A nanobody against Pseudothermotoga lettingae acylphosphatase

Our target is acylphosphatase from Pseudothermotoga lettingae, a small enzyme that hydrolyses acyl phosphates. The site lies where a helix runs alongside a beta strand, and the binder is a nanobody of 123 residues. Every structure and every change in binding here comes from computation, and none has been checked by experiment.

The target sequence is: MQALFIKISGRVHGVGFRYFTYKLANKMKIKGYVRNAEDGSVEIHAEAPEEILVEFLKAVSIGPPMATVISVKYERVAGQNFTSFDIVP

The starting nanobody is: QVQLQESGGGLVQAGGSLRLSCTTSGFTSSLRLLSWFRQAPGEEREFVGAIRTRGGSTDYADSVKGRFTISRDNAKNTFYLQMNSLKTEDTAVYYCAANRLPVYGFVELYQYWGQGTQVTVSS

The predicted pose of the binder on its target:
């Protein structure tokens, strides 16, 4: 079980990215959150086994159809024992 | 089909410098990241650094930040790893790799690999 903080840059606000991420994470049983950051990026905290997180990274690097993903960066962070995956402010 | 080939490996004294090259060929227009990995004996391959094919921004593993620099020469279809202030713990086989996704790090993210070039740093 690992936790990643993921920052996605590009044309990623106003394109359904948070809802795409929410559906994907719940399908994959990932816990954490997704939000729009003020700098125009999408930020994700994801808690899951590493092999699940690798597949998740592949999917969010593509994003929903109207998105243009330029960069995906991540770092390992401490788990926060989330029990759900939610869209947050 | 993408082919990658490393060159420039060798023996170097600690504190020294070495530049590795990776020549890319084939169907390269879809590549998003060009990266270096390394593998010491008995260890797993580890990420060293990456350069984005769009915009040219770079990211590095913490262990090499400030010492290693990645650059590209698009006219030669080549990207480089400049290694400065080398340490004995930098001894490894170095691999270049390429990815069609704009995310780096995990070995499983990369579709294309070179055969590797040995770098040996002596004290």
């Amino acid at each position: 079980m690992q936790a990643l903080f993921i920052k996605i840059s590009g044309r990623v606000h106003g394109v359904g990215f948070r809802y795409f991420t929410y559906k994907l994470a719940n399908k994959m049983k990932i816990k954490g959150y997704v939000r729009n950051a003020e700098d125009g990026s999408v930020e994700i905290h994801a808690e899951a086994p590493e092999e699940i997180l690798v597949e998740f990274l592949k999917a969010v690097s593509i994003g929903p159809p109207m998105a243009t993903v330029i960069s995906v960066k991540y770092e390992r962070v401490a788990g926060q024992n989330f029990t759900s995956f939610d869209i947050v402010p | 089909q993408v082919q990658l080939q490393e060159s420039g490996g060798g023996l170097v004294q600690a504190g020294g410098s070495l530049r590795l090259s990776c020549t890319t060929s084939g169907f390269t227009s879809s590549l998003r990241l060009l990266s270096w990995f390394r593998q010491a004996p008995g260890e797993e391959r580890e990420f060293v650094g990456a350069i984005r094919t769009r915009g040219g921004s770079t990211d590095y593993a913490d262990s090499v930040k400030g010492r290693f620099t990645i650059s590209r020469d698009n006219a030669k279809n080549t990207f480089y790893l400049q290694m400065n202030s080398l340490k004995t713990e930098d001894t490894a086989v170095y691999y270049c790799a390429a990815n069609r996704l704009p995310v780096y790090g995990f070995v499983e993210l990369y579709q294309y690999w070179g055969q590797g070039t040995q770098v040996t740093v002596s004290s």

Residues are numbered sequentially along each chain, with no antibody scheme. The target's helix contributes Glu50, Val54, Leu57, Lys58 and Ser61, and its strands contribute Leu4, Val69 through Tyr74, and Arg76.

The nanobody meets both surfaces mainly through its third binding loop, CDR3, while Arg32 in CDR1 and Arg52 and Asp59 in CDR2 reach the strand. We compare each candidate with the parent sequence, meaning the best design up to that point.

We begin in CDR3 with Gly105→Ile, which is predicted to bind far worse. The glycine only grazes target Tyr74, and with isoleucine the nanobody has no reliable placement. A branched side chain may crowd the strand or restrict the loop's backbone.

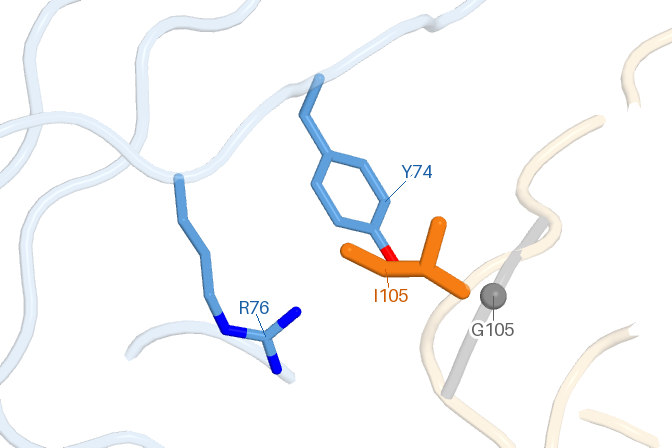
Gly105→Ile is laid onto the parent's pose near target Tyr74 and Arg76, with the old residue gray, the new one orange and the target blue. In every panel, a dashed line is a polar contact in that particular model; the text counts only contacts that most of the models share.

With Gly105→Phe, predicted affinity falls steeply. We might imagine the ring stacking on target Tyr74, but no convincing complex forms, which suggests that this position needs glycine's small size or flexibility.

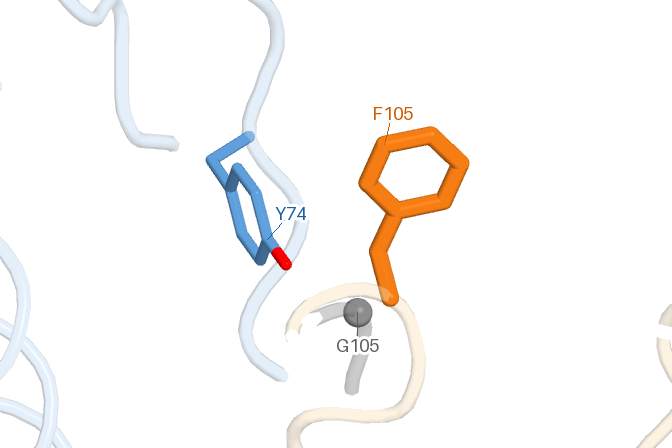
Gly105→Phe is shown beside target Tyr74.

Combining Arg52→Met, Leu101→Trp and Pro102→Trp gives a candidate that ranks far lower. In the parent sequence, Arg52 hydrogen-bonds to target Ser71, Leu101 rests on target Lys58 and Ser61, and Pro102 pairs its backbone with target Val72. The variant cannot be placed with confidence. Adjacent tryptophans may be too bulky, but we cannot blame any single edit.

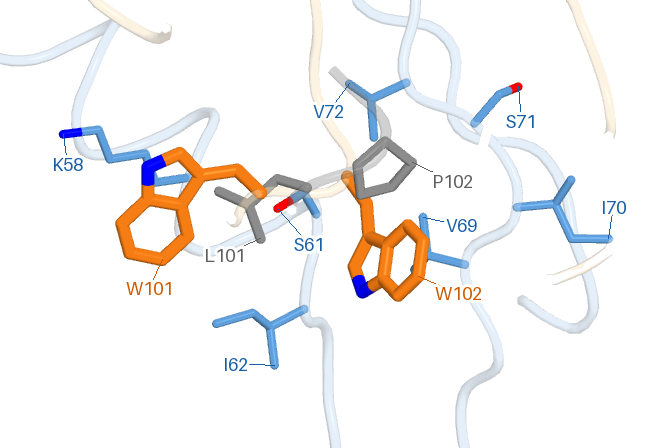
Leu101→Trp and Pro102→Trp appear with target Lys58, Ser61 and Val72.

Val103→Trp is predicted to destabilize the complex severely. This CDR3 valine nestles between helix and strand, against target Leu57, Val72 and Tyr74. Tryptophan leaves the binding mode unresolved, probably because it is too large for that groove.

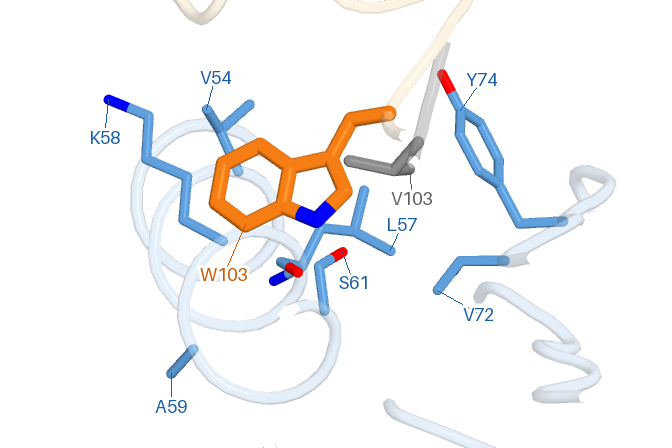
Val103→Trp is overlaid on the parent's pose among target Leu57, Val72 and Tyr74.

Val103→Tyr makes the modelled interaction much weaker. No dependable arrangement replaces the valine's packing, so even a single ring with a hydroxyl seems to suit the groove poorly.

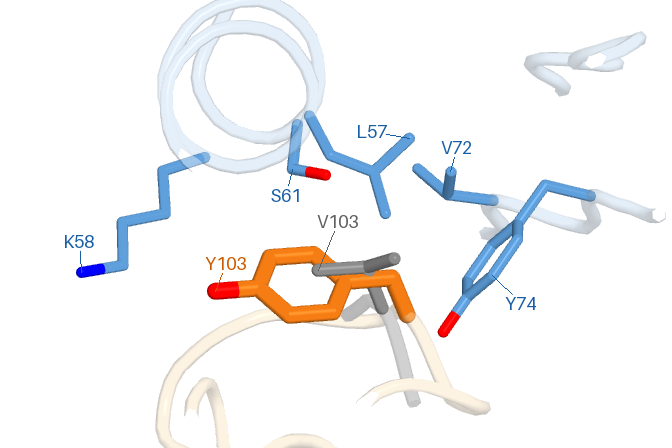
Val103→Tyr is drawn with target Leu57, Val72 and Tyr74.

In CDR1, Arg32→Tyr leaves predicted affinity about the same. Arginine hydrogen-bonds to the backbone of target Val69, and tyrosine to that of Ile70. Binder Pro102 also gains contact with target Val69, and binder Arg52 is no longer near the like charge of target Lys73. One backbone bond seems about as useful as the other, and the parent sequence stays.

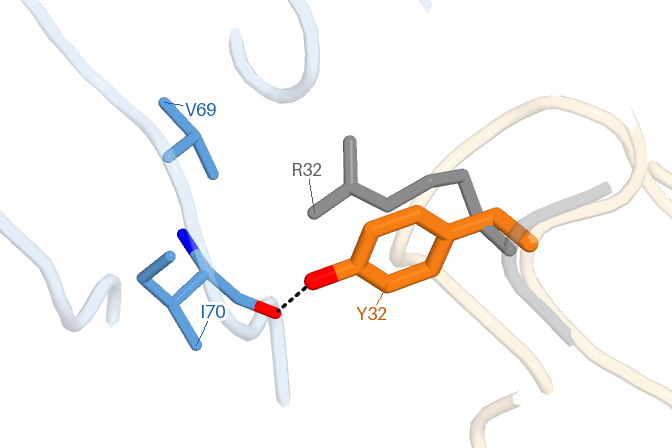
Arg32→Tyr is shown with target Val69 and Ile70.

Together, Arg32→Leu, Tyr104→Asp and Glu108→Trp are predicted to bind far worse. In the parent, Arg32 bonds to target Val69, Tyr104 makes a backbone hydrogen bond with target Tyr74, and Glu108 skims target Val54 and Lys58. Leucine cannot make arginine's side-chain bond, and aspartate replaces a ring with a charge, but without a trustworthy structure the cause remains open.

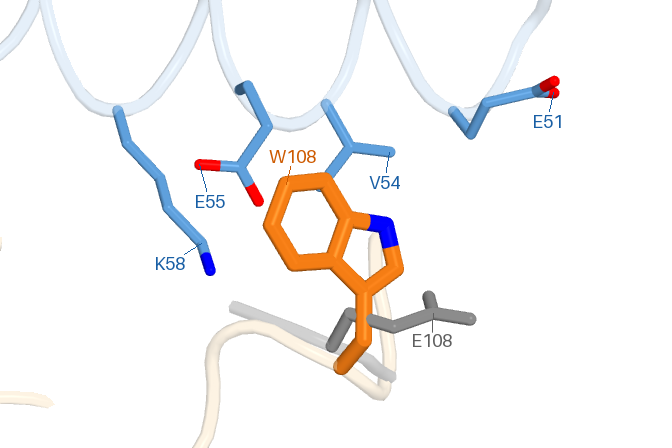
Glu108→Trp is laid onto the parent's pose near target Glu51, Val54, Glu55 and Lys58.

For Leu109→Asp in CDR3, predicted affinity falls sharply. Leucine lies against target Lys58, whereas the aspartate variant finds no settled position. A salt bridge might look attractive, but lysine also has a long hydrocarbon stem, and covering it may matter more.

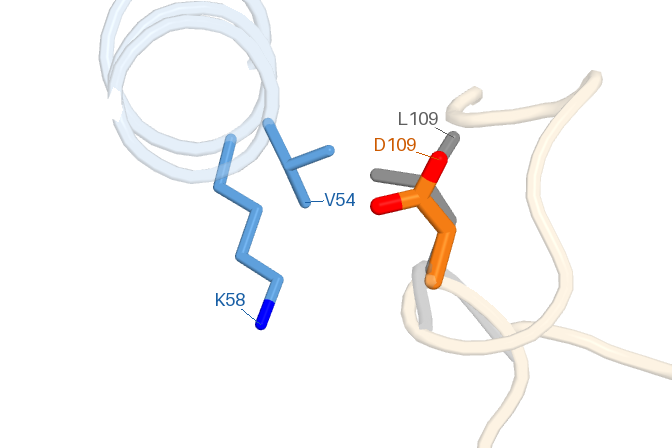
Leu109→Asp is overlaid on the parent's pose by target Val54 and Lys58.

Pro102→Leu ranks lower, though less drastically. Proline sits on target Ser61 and shares a backbone hydrogen bond with target Val72, and with leucine the placement becomes uncertain. The rigid ring plausibly holds the loop in shape for that pairing.

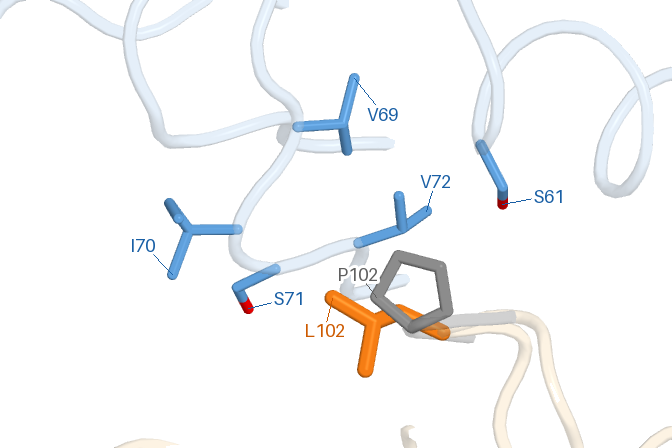
Pro102→Leu is set on the parent's pose beside target Ser61 and Val69 through Val72.

The modelled interaction gets far weaker with Gly105→Asn, Phe106→Ile and Leu109→Trp. The parent's Phe106 spans target Glu50, Val54, Leu57, Tyr74 and Arg76, a reach that isoleucine is unlikely to match. But the glycine and the leucine on target Lys58 change too, and no clear complex emerges to separate the effects.

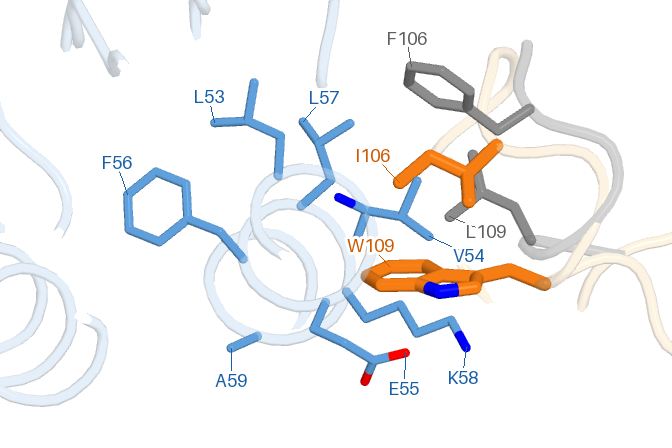
Phe106→Ile and Leu109→Trp are laid onto the parent's pose along target Val54, Leu57 and Lys58.

Val103→Gln is predicted to bind much worse. The valine's fit against target Leu57, Val72 and Tyr74 gives way to an undefined binding mode. Glutamine is longer and polar, so, taken with the aromatic edits, it suggests a preference for something both compact and nonpolar.

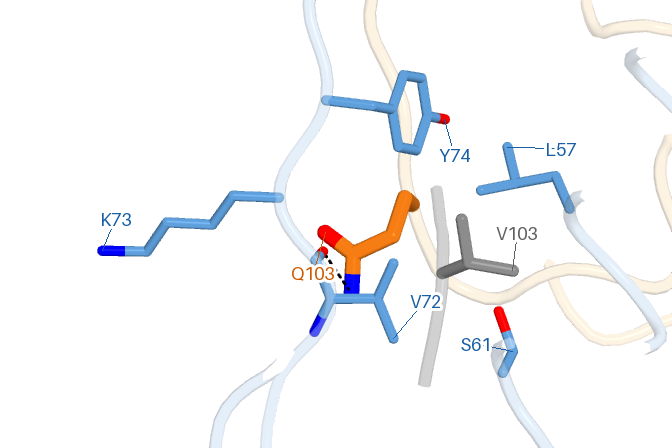
Val103→Gln appears among target Leu57, Val72 and Tyr74.

With Glu108→Lys in CDR3, predicted affinity rises. Both side chains only brush target Val54 and Lys58, and lysine also just reaches target Glu51, so direct contacts explain little. A positive charge may better suit the helix's acidic Glu50 and Glu51. This candidate becomes the parent sequence.

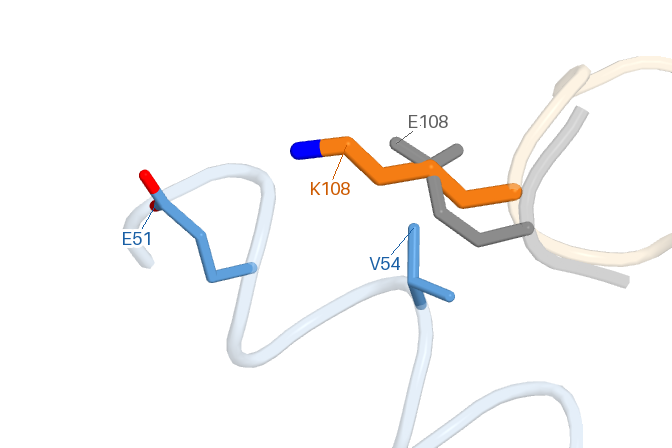
Glu108→Lys is shown near target Glu51 and Val54.

In CDR2, Asp59→Gln is predicted to destabilize the complex greatly. Aspartate forms a salt bridge with target Lys73, and the neutral amide yields no reliable docking. That charge pair probably anchors this side of the interface.

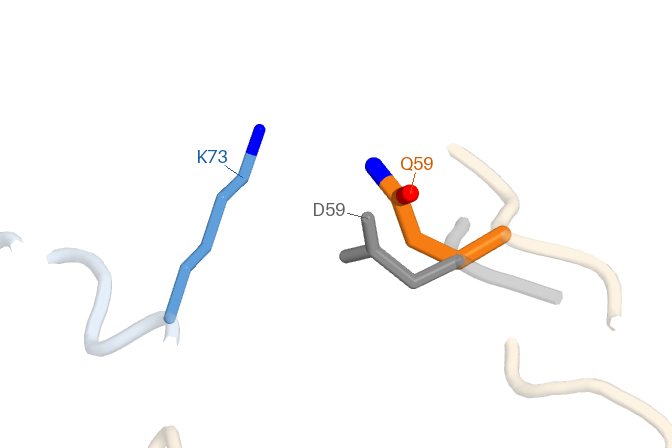
Asp59→Gln is drawn with target Lys73.

A candidate carrying Arg32→Tyr, Tyr104→Gly and Gly105→Asn ranks far lower. The original residues lie along the target strand, by Val69 and Tyr74, and their replacements cannot be located with confidence. Since Arg32→Tyr alone is neutral in the earlier parent, suspicion falls on the CDR3 edits, without singling out either.

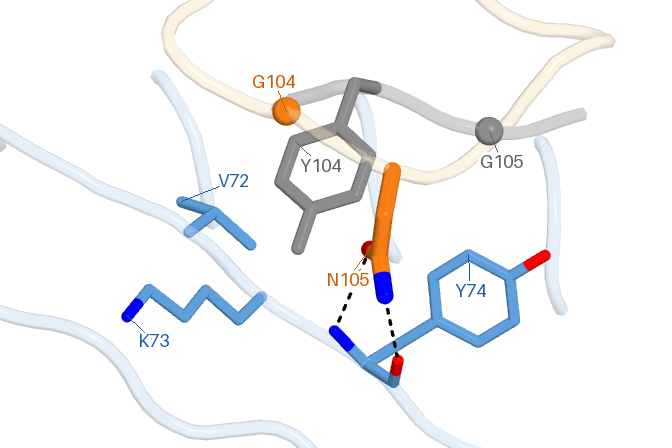
Tyr104→Gly and Gly105→Asn appear beside target Val72, Lys73 and Tyr74.

Predicted affinity falls a long way with Pro102→Glu. In this parent, proline touches target Ser61 and Ile70 while pairing with Val72, and glutamate gives no credible complex. As with leucine, lost rigidity is a likely cause, perhaps compounded by partly burying a charge.

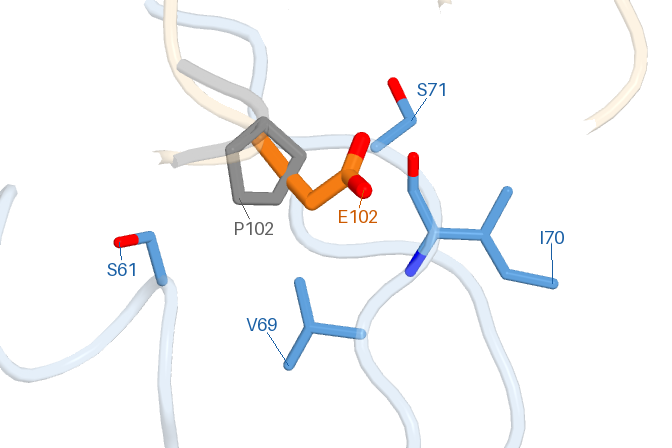
Pro102→Glu is shown with target Ser61, Val69, Ile70 and Ser71.

Tyr104→Phe makes the modelled interaction much stronger. Tyrosine has a backbone hydrogen bond with target Tyr74, whereas phenylalanine lies across target Ser71 and Lys73 and pairs backbones with Val72. Binder Gly105 takes over the bond to target Tyr74, Lys108 gains a salt bridge with target Glu50, and Leu109 reaches target Leu57.

In exchange, binder Arg52 loses its bond to target Ser71, and Leu101 leaves target Ser61 and Ile62. Removing a hydroxyl apparently lets the loop settle differently, and we carry this edit forward.

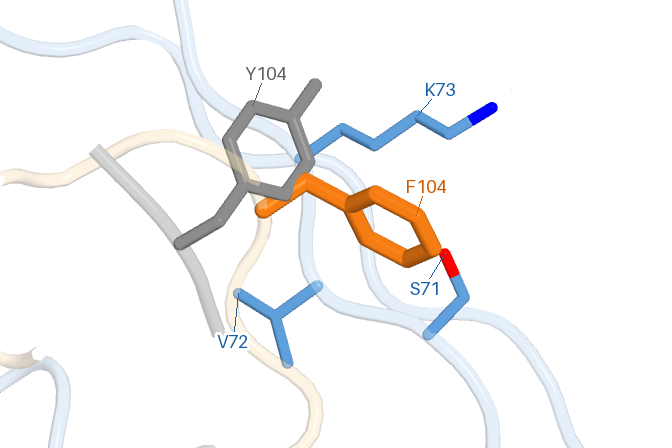
Tyr104→Phe is drawn against target Ser71, Val72 and Lys73.

The combination of Arg52→Ser, Arg54→Ile and Phe104→Tyr is predicted to bind better. Binder Arg52 has only a glancing contact with target Ile70 and binder Arg54 has no lasting one, and neither replacement holds on to the target. The restored tyrosine keeps phenylalanine's contacts, so the hydroxyl is compatible with this arrangement.

Shedding positive charge from CDR2 might ease the approach to target Lys73, but the contacts do not explain the gain, and no edit is isolated. All three enter the parent sequence.

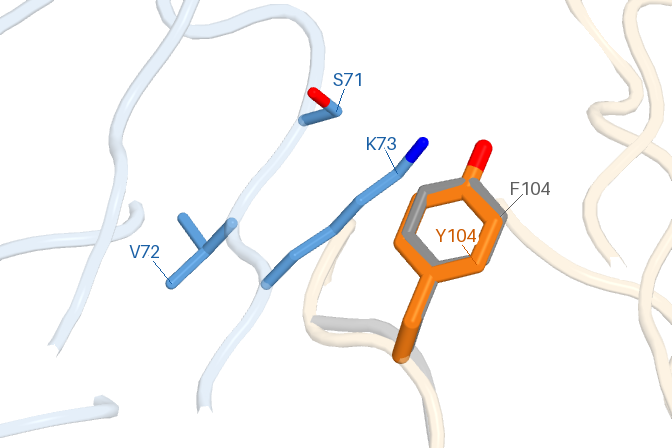
Phe104→Tyr is drawn against target Ser71, Val72 and Lys73.

Phe106→Met ranks about level with its parent. Methionine keeps the contacts with target Val54, Leu57 and Tyr74 but drops Glu50, while binder Leu109 shifts from target Leu57 to Val54. A flexible hydrophobic chain can apparently stand in for the ring. The parent sequence keeps phenylalanine.

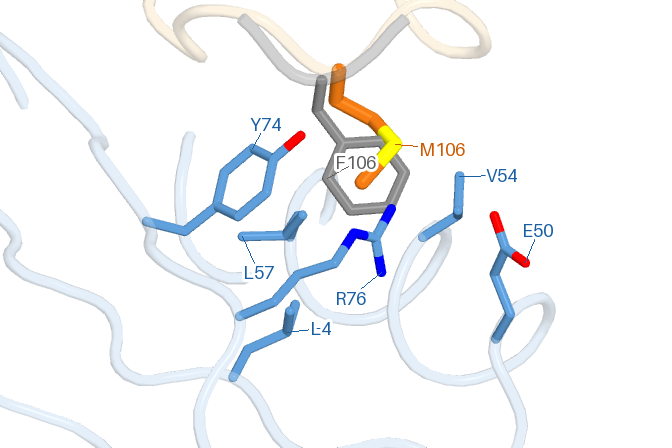
Phe106→Met appears among target Glu50, Val54, Leu57 and Tyr74.

Leu109→Phe is predicted to bind far worse. The ring retains leucine's contacts with target Leu57 and Lys58 and adds target Val54, which binder Lys108 stops packing against. That modest exchange hardly explains so large a drop, although crowding is possible. Leucine stays.

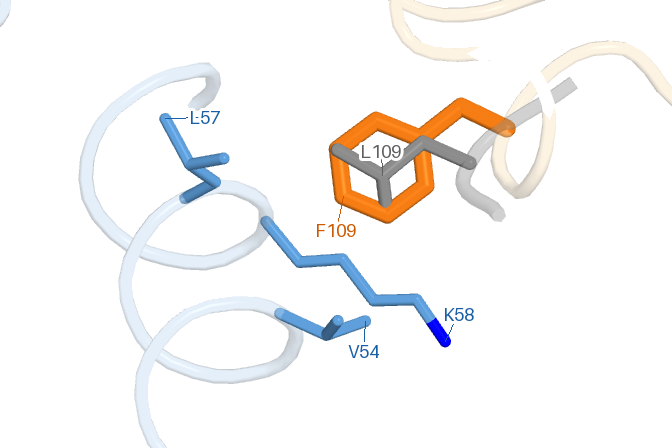
Leu109→Phe is shown with target Val54, Leu57 and Lys58.

The best design in the series therefore carries Arg52→Ser, Arg54→Ile and Glu108→Lys, with position 104 back at tyrosine. It is predicted to bind far better than the start, and its interface is modelled with confidence.

Its sequence is: QVQLQESGGGLVQAGGSLRLSCTTSGFTSSLRLLSWFRQAPGEEREFVGAISTIGGSTDYADSVKGRFTISRDNAKNTFYLQMNSLKTEDTAVYYCAANRLPVYGFVKLYQYWGQGTQVTVSS

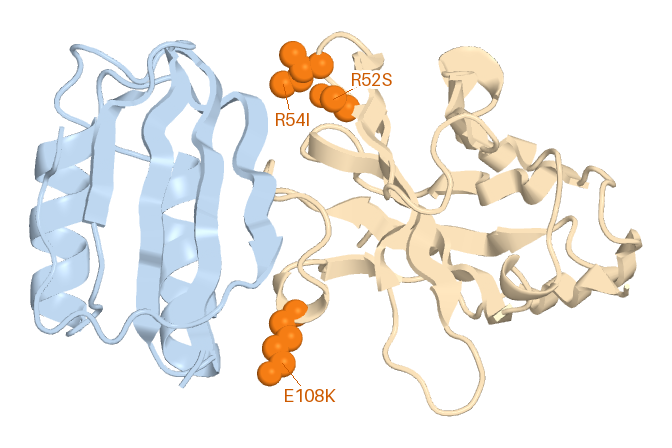
The whole final complex shows the target in pale blue and the binder in pale orange, with side chains that differ from the start as orange spheres.

So what does this target want from a binder? The predictions favor a CDR3 that hydrogen-bonds along the strand, at target Val72 and Tyr74, while covering the helix with hydrophobic side chains. On the binder, that means rigid proline at 102, compact valine at 103, tyrosine or phenylalanine at 104 and glycine at 105. Facing the helix, it means phenylalanine or methionine at 106 and leucine at 109. Leu101 also contacts the helix, though it is never edited alone.

Around that core, the predictions favor binder Asp59 opposite target Lys73, binder Lys108 near target Glu50, and a hydrogen-bond donor at binder position 32. A less positive CDR2 may help as well. What they suggest avoiding is added bulk at binder positions 103, 105 and 109, polar side chains in place of Val103 or Leu109, and the loss of either the ring of Pro102 or the charge of Asp59.